# Mutating a minibinder against a Gallibacterium glycosyl transferase

We begin with a 65-residue minibinder, built from strands and helices, that has no well-defined place on its target. That target is a glycosyl transferase from Gallibacterium, possibly just one domain of it.

The target sequence: MVSDVARLHALYYEGGIYLDTDMELIKPLEPLLNYQCFGCVEAKRLISIGLAGAKPCHPWIGKVLSWYKVTPFRDGYRTIANTRICSRMTELHYKVKLNGQSFELNDGMYFFPYDYFLPRRGDKGKFIITDNTIAIHHGTRLW

The starting binder: MLNDPRVKDSVLIEVSGRVYFFRVFKDGSVEVIELSDEDIASFSKRMRRSIALALESGKKLRRRQ

Co-folded model of the target and the binder:
């Protein structure tokens, strides 16, 4: 939770490209750069910013930060996970319903289909890489 | 220390052509380290490629209107 606030704070004031340490980039991000801010659909009702990019001061990032300011934190426990905060805020503030499909908000925030950053593993345990796949979420540190 | 057991979470951030490593410790403290070229050279091949792609993409992102 703390790293999520620090990540969002830096992304808001500085802009740039953010990677969790278990994210591997395998292609240039050129297609993503047509958007002012981007992330990825993770699941039917969840979005993810484990790989994210933004120009400075993007409104979506600012609104998520404001939700963190009013969401209670407790020692060693959070009542709402970071992906759920981002997802709930997006639905309520932007008046959209997440359904697992990609979408663009009216302020230039875009959420790519899951196979862009979050390819699933197949029956043999290997990642299912598509022509769209730009990043792989390994689930273990790459350092 | 990349594999410090006191670390709870970590993330890479590219800003203005510089790469920062954010570490969140189990006690709640946060450390921000600007990575040198020597630091980056010490990472795995996959991570060095990821950093290079992030640097190039951040440069392009900043050029847009």

Every structure and outcome we discuss is a computed prediction, plausible but untested by experiment. Each variant is made from the running best, at first the starting design, and compared with it.

## 1. R49K/S50Y

R49K/S50Y appears detrimental to predicted binding. In the binder's second helix, one positive side chain replaces another, and a small serine becomes a large aromatic. Neither version docks convincingly, so no contacts explain the decline, and we drop the pair.

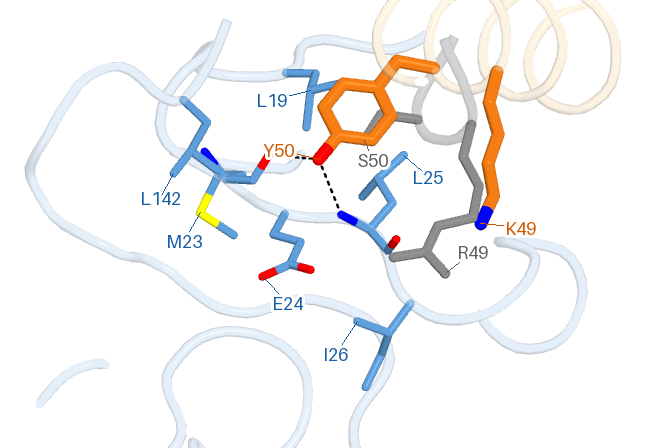
Binder mutations R49K/S50Y near target L19, M23, E24 and L25, with old side chains gray, new ones orange and target residues blue. In every panel, a dashed line is a polar contact in that particular model; a bond that most other predictions lack is treated as absent in the text.

## 2. S44N

S44N is expected to leave the complex with the target essentially unchanged. This binder loop position trades one small polar side chain for another, and the binder remains unplaced. We keep the serine.

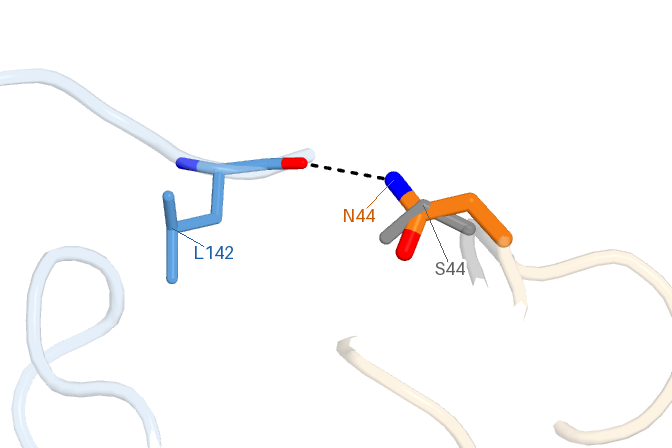
Binder mutation S44N with target L142.

## 3. R46M/S57Q

Under R46M/S57Q, the predicted affinity moves downward. The binder's second helix loses a positive charge at 46 and gains a longer polar side chain at 57. Without a reliable pose we cannot say which matters, and neither is kept.

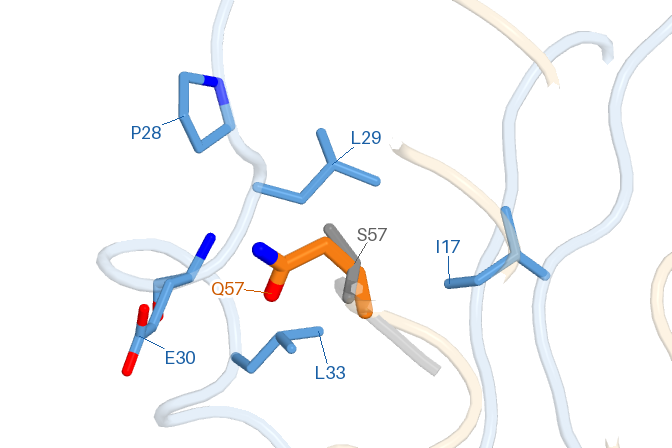
Binder mutation S57Q with target P28, L29, E30 and L33.

## 4. L12I/E14K

L12I/E14K appears inconsequential for predicted binding. In the binder's first strand, leucine becomes its isomer and a negative charge turns positive. There is still no settled interface, and the starting design stays the running best.

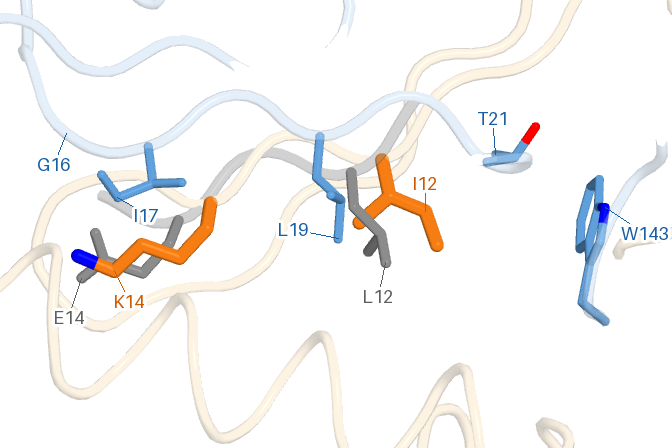
Binder mutations L12I/E14K with target I17, L19 and T21.

## 5. L12M/F43L

We expect L12M/F43L to leave the complex about as it was. Both swaps, one in the binder's first strand and one in a loop, preserve hydrophobic character. The binder's position remains uncertain, and we set them aside.

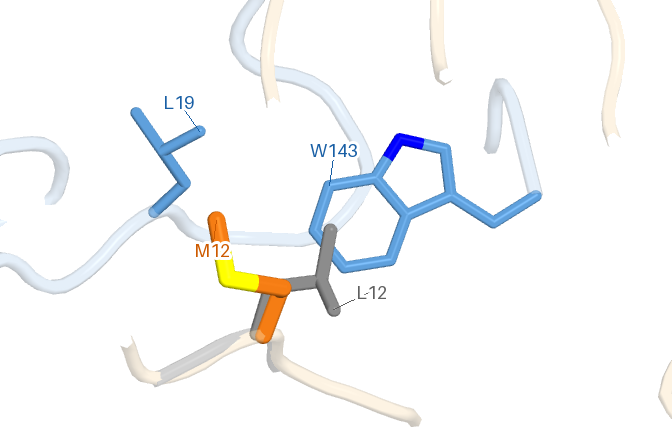
Binder mutation L12M with target L19 and W143.

## 6. L12I

Under L12I alone, the modelled affinity hardly moves. Isoleucine branches close to the backbone, which generally suits a strand, but it does nothing evident to dock this binder. Leucine stays.

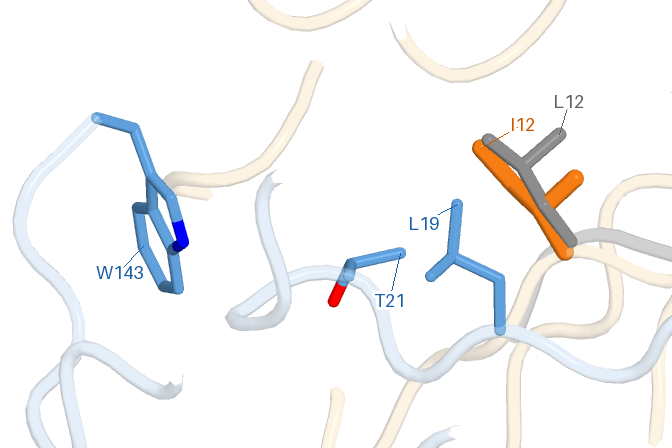
Binder mutation L12I with target L19, T21 and W143.

## 7. E14V

E14V appears to make little difference to predicted binding. It replaces an acid in the binder's first strand with a strand-friendly hydrophobe. Again no dependable pose emerges, so we retain the glutamate.

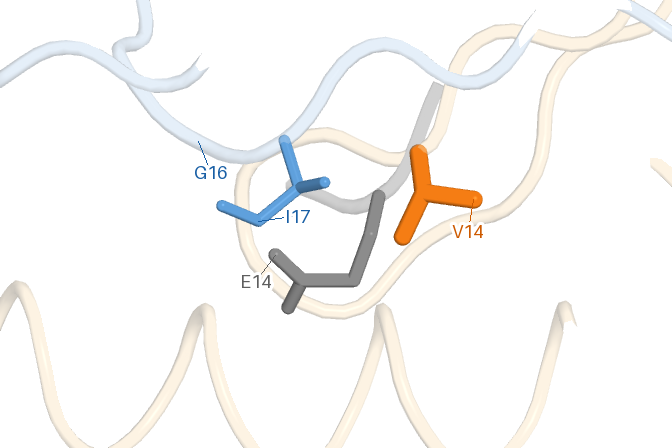
Binder mutation E14V with target G16 and I17.

## 8. S50N/A54L

Note that S50N/A54L is expected to strengthen the complex with the target. The binder now takes up a definite position. Its N50 rests against target L19 and hydrogen bonds to the backbone of target M23 and L25. One turn along the second helix, binder L54 nestles against target I17, L19 and L25.

The chemistry makes sense: an asparagine amide can both donate and accept hydrogen bonds, and leucine reaches farther than alanine into a hydrophobic patch. Because they arrive together, we cannot divide the credit. This variant becomes the running best.

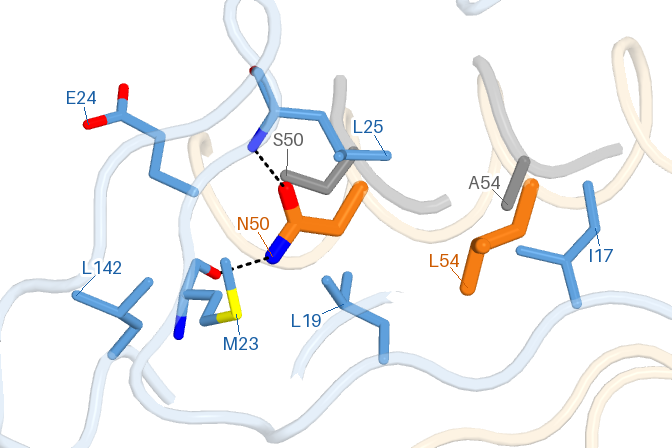
Binder mutations S50N/A54L with target I17, L19, M23 and L25.

## 9. E14F

Under E14F, the predicted affinity falls. In the running best, binder E14 makes a backbone-to-backbone hydrogen bond with target I17, as paired strands do. With phenylalanine, the whole pose becomes uncertain.

That bond needs no particular side chain, so perhaps the bulky ring disturbs the pairing. The earlier valine and lysine variants had no defined interface to disturb. We keep E14.

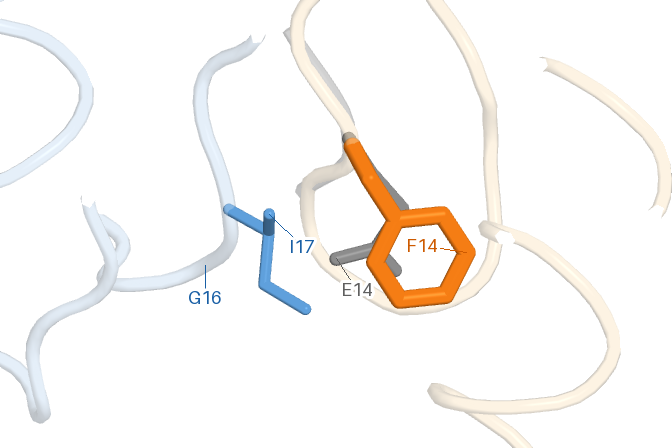
Binder mutation E14F with target G16 and I17.

## 10. K8S

K8S appears neutral for predicted binding. Binder K8, in the first strand, only grazes target R78, and serine makes no lasting contact. Binder V11 also loses touch with target D20. Apparently neither contact carries much weight, and the running best stands.

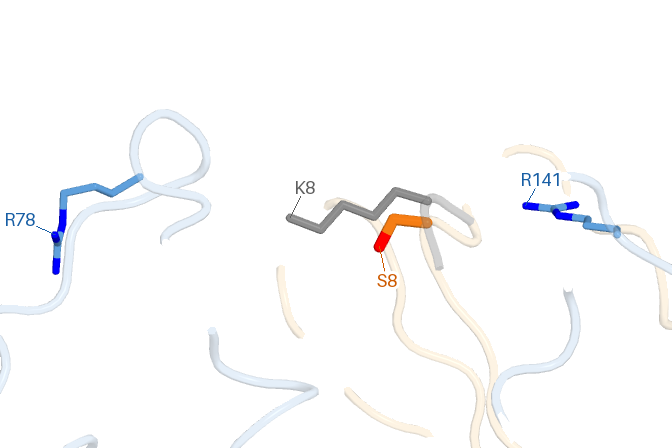
Binder mutation K8S with target R78 and R141.

## 11. K8R/L54W

K8R/L54W is expected to weaken the complex severely. The binder no longer docks reliably, so we lose both the fit of its L54 against target I17, L19 and L25 and the glancing contact of its K8 with target R78.

Position 8 has just tolerated serine, which makes an oversized tryptophan at 54 the likelier cause, although this variant does not isolate it. We discard both mutations.

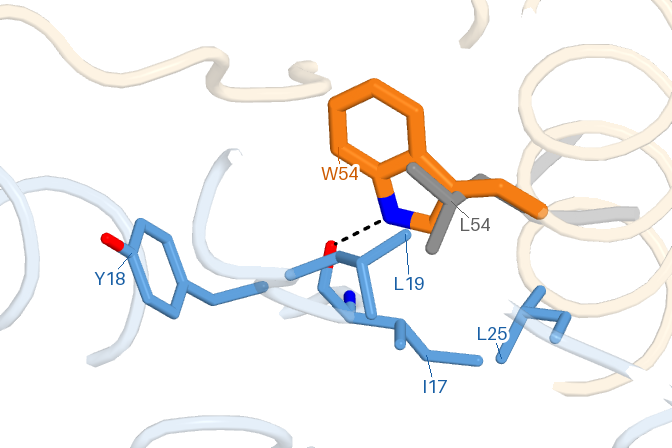
Binder mutation L54W with target I17, Y18, L19 and L25.

## 12. N50F/L53F

Under N50F/L53F, the predicted affinity drops sharply. Beforehand, binder N50 hydrogen bonds to the backbone of target M23 and L25, while binder L53 leans on target L25. Afterward, there is no trustworthy pose.

A phenylalanine side chain cannot replace those hydrogen bonds, and the rings may crowd this face of the helix. The earlier variant with tyrosine at 50 also fared poorly, but both carried a second mutation. N50 and L53 stay.

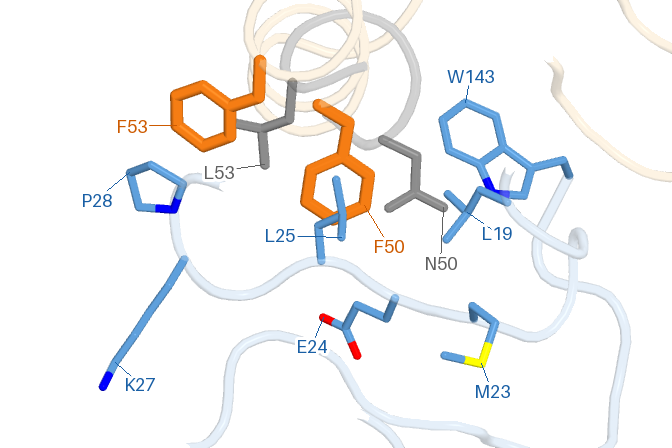
Binder mutations N50F/L53F with target L19, M23, L25 and P28.

## 13. L61F

L61F appears beneficial to predicted binding. Near the end of the binder's second helix, leucine touches target G16 and L33. Phenylalanine keeps these contacts, extends to target I17, F38, G53, A54 and K55, and adds a backbone hydrogen bond to that K55.

Its neighbors engage too: binder L53 meets target P28, and binder R64 and Q65 form backbone hydrogen bonds to target K55 and Q36, respectively. The ring seems to fill a largely hydrophobic pocket that leucine only partly occupies, steadying the binder's tail. We carry F61 into the new running best.

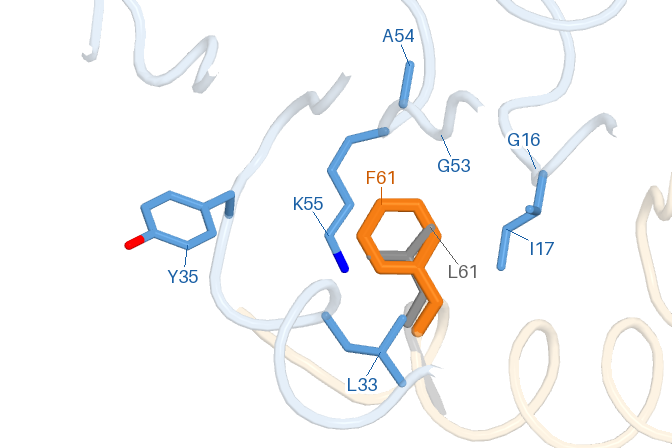
Binder mutation L61F with target G16, I17, L33, G53, A54 and K55.

## 14. N3H/S44A

N3H/S44A is expected to leave the strength of the complex much the same. Both sites lie in binder loops. H3 lies against target W143, which N3 only brushes, while A44 gives up the serine's contact with that tryptophan and its hydrogen bond to the backbone of target L142. Binder L12 also picks up target T21.

These gains and losses may cancel, or all may be minor. We adopt neither mutation.

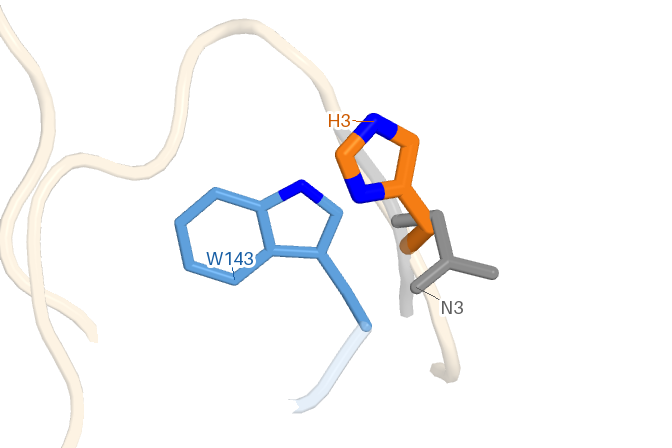
Binder mutation N3H with target W143.

## 15. V24N

Under V24N, the predicted affinity moves upward. In the binder's second strand, valine simply sits against target S3. Asparagine keeps that contact and adds a hydrogen bond, plausibly a better match for a polar serine.

The interface shifts as well. Binder L12, F22 and V30 gain contacts with target T21, R7 and S3, respectively. Binder F21 leaves target W143, and binder R49 loses its salt bridge with target E24 and its hydrogen bond to the backbone of target L25. The net gain may therefore involve more than the new bond. N24 joins the running best.

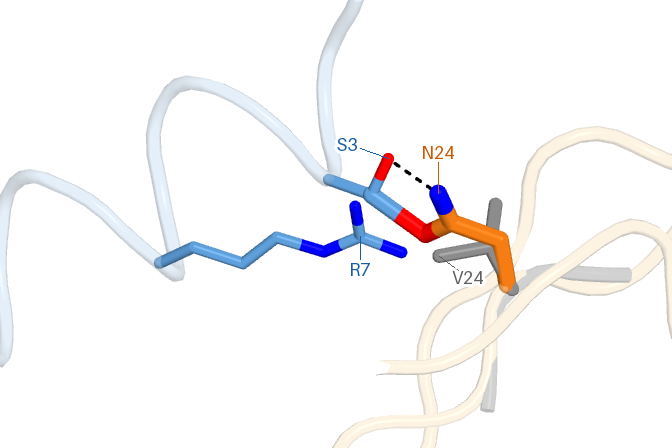
Binder mutation V24N with target S3 and R7.

## 16. V11A

V11A appears to help predicted binding. In the binder's first strand, valine presses against target R7, Y18 and D20, whereas alanine touches just R7 and Y18. Elsewhere, binder F21 regains target W143, and binder R46 settles against target L142.

Why might a smaller residue do better? Perhaps it lets the strand seat more comfortably and takes a nonpolar group away from the charged target D20. We carry A11 forward.

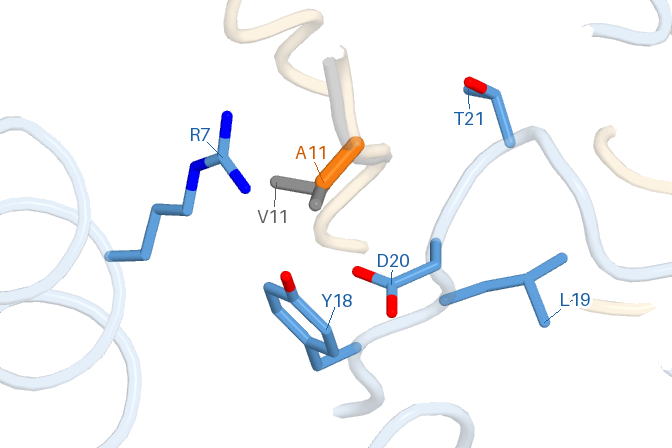
Binder mutation V11A with target R7, Y18 and D20.

## 17. V15I/V30A

V15I/V30A is expected to strengthen the complex. Binder position 15, in the first strand, grows a little and still contacts target E14. Binder position 30, in the third strand, shrinks and still contacts target S3.

With the partners unchanged, the contacts do not explain the gain, and we cannot assign it to either mutation. Both enter the running best.

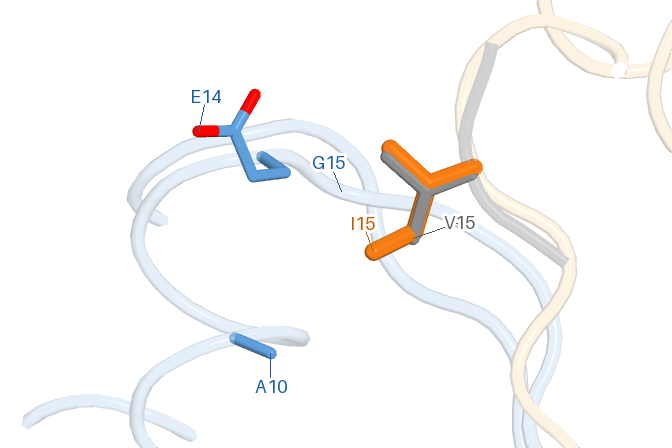
Binder mutation V15I with target A10, E14 and G15.

## 18. I13D/G58W

Under I13D/G58W, the modelled affinity falls steeply. Binder I13, in the first strand, rests on target R7 and Y18, but aspartate only skims these and target A10, L11 and I17. In the second helix, binder G58 just reaches target I17, while tryptophan finds no stable partner. Binder L12 also loses target T21, and binder F61 loses target I17 and G53.

Aspartate probably suits this partly hydrophobic surface poorly, despite the nearby arginine, and tryptophan may push the helix away. Either could be responsible, and we keep neither.

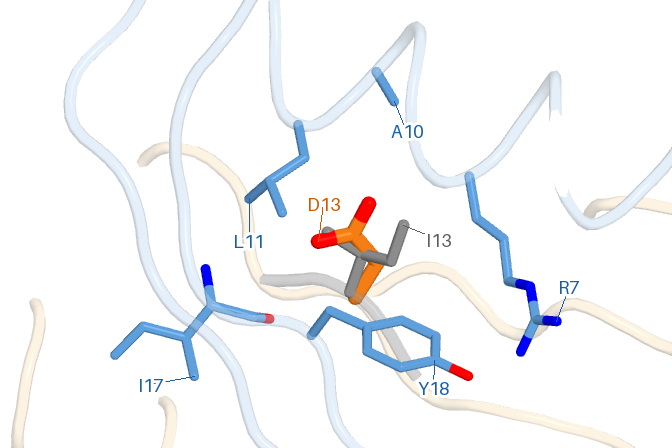
Binder mutation I13D with target R7, A10, L11, I17 and Y18.

## 19. E14Q/A30G

E14Q/A30G appears detrimental to predicted binding. Binder Q14 preserves the backbone hydrogen bond with target I17, but binder G30 loses the alanine's contact with target S3. Added contacts, from binder N24 to target S3, binder R49 to the backbone of target L25 and binder K60 to target L33, do not compensate.

Glycine may loosen the binder's third strand, although the lost charge at 14 could matter too. The running best stays.

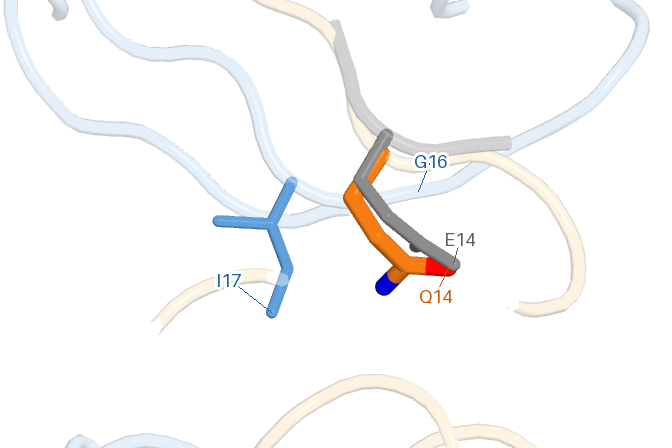
Binder mutation E14Q with target G16 and I17.

## What this target wants from a binder

The best design overall is variant 17, which carries V11A/V15I/N24-for-valine changes in its first two strands, V30A in its third, and S50N/A54L/L61F in its second helix. It has a well-defined modelled interface and is predicted to bind far better than the start.

Its sequence: MLNDPRVKDSALIEISGRVYFFRNFKDGSAEVIELSDEDIASFSKRMRRNIALLLESGKKFRRRQ

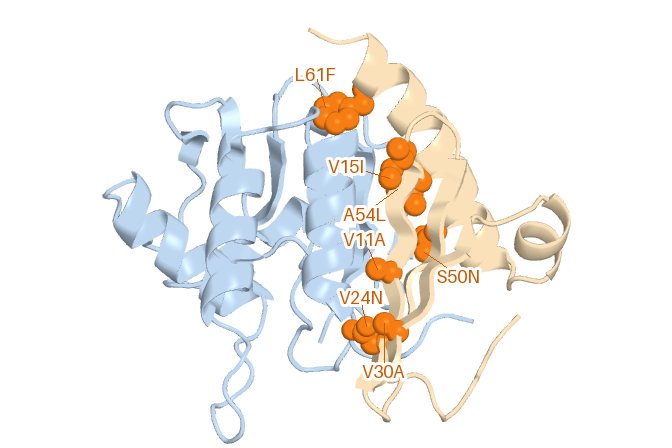
The whole final complex, with the target pale blue, the binder pale orange and side chains that differ from the start as orange spheres.

The predictions favor a binder that engages with both a strand and a helix. Binder S10, L12 and E14 pair through their backbones with target T21, L19 and I17. Along that strand, they favor a small residue at binder position 11 and hydrophobes at 13 and 15, with binder D9 forming a salt bridge to target R7. Facing target S3, they favor a hydrogen-bonding asparagine at binder position 24, with alanine at 30.

On the binder's helix, the preferred arrangement is an amide at 50 for the backbone of target M23 and L25, leucines at 53 and 54 for the hydrophobic surface around target L25, and phenylalanine at 61 for the pocket bounded by target I17, L33 and F38. Around these, binder M47 rests on target T21, L142 and W143, binder R46 and R49 form salt bridges with target E24, and binder K60 and R64 do so with target E30, though no variant tests these contacts individually.

The predictions disfavor phenylalanine at binder position 14. They also caution against aromatics at 50, 53, 54 and 58, aspartate at 13 and glycine at 30, each seen only alongside another mutation. In these models, a large ring pays off where the target has room for it, at binder position 61.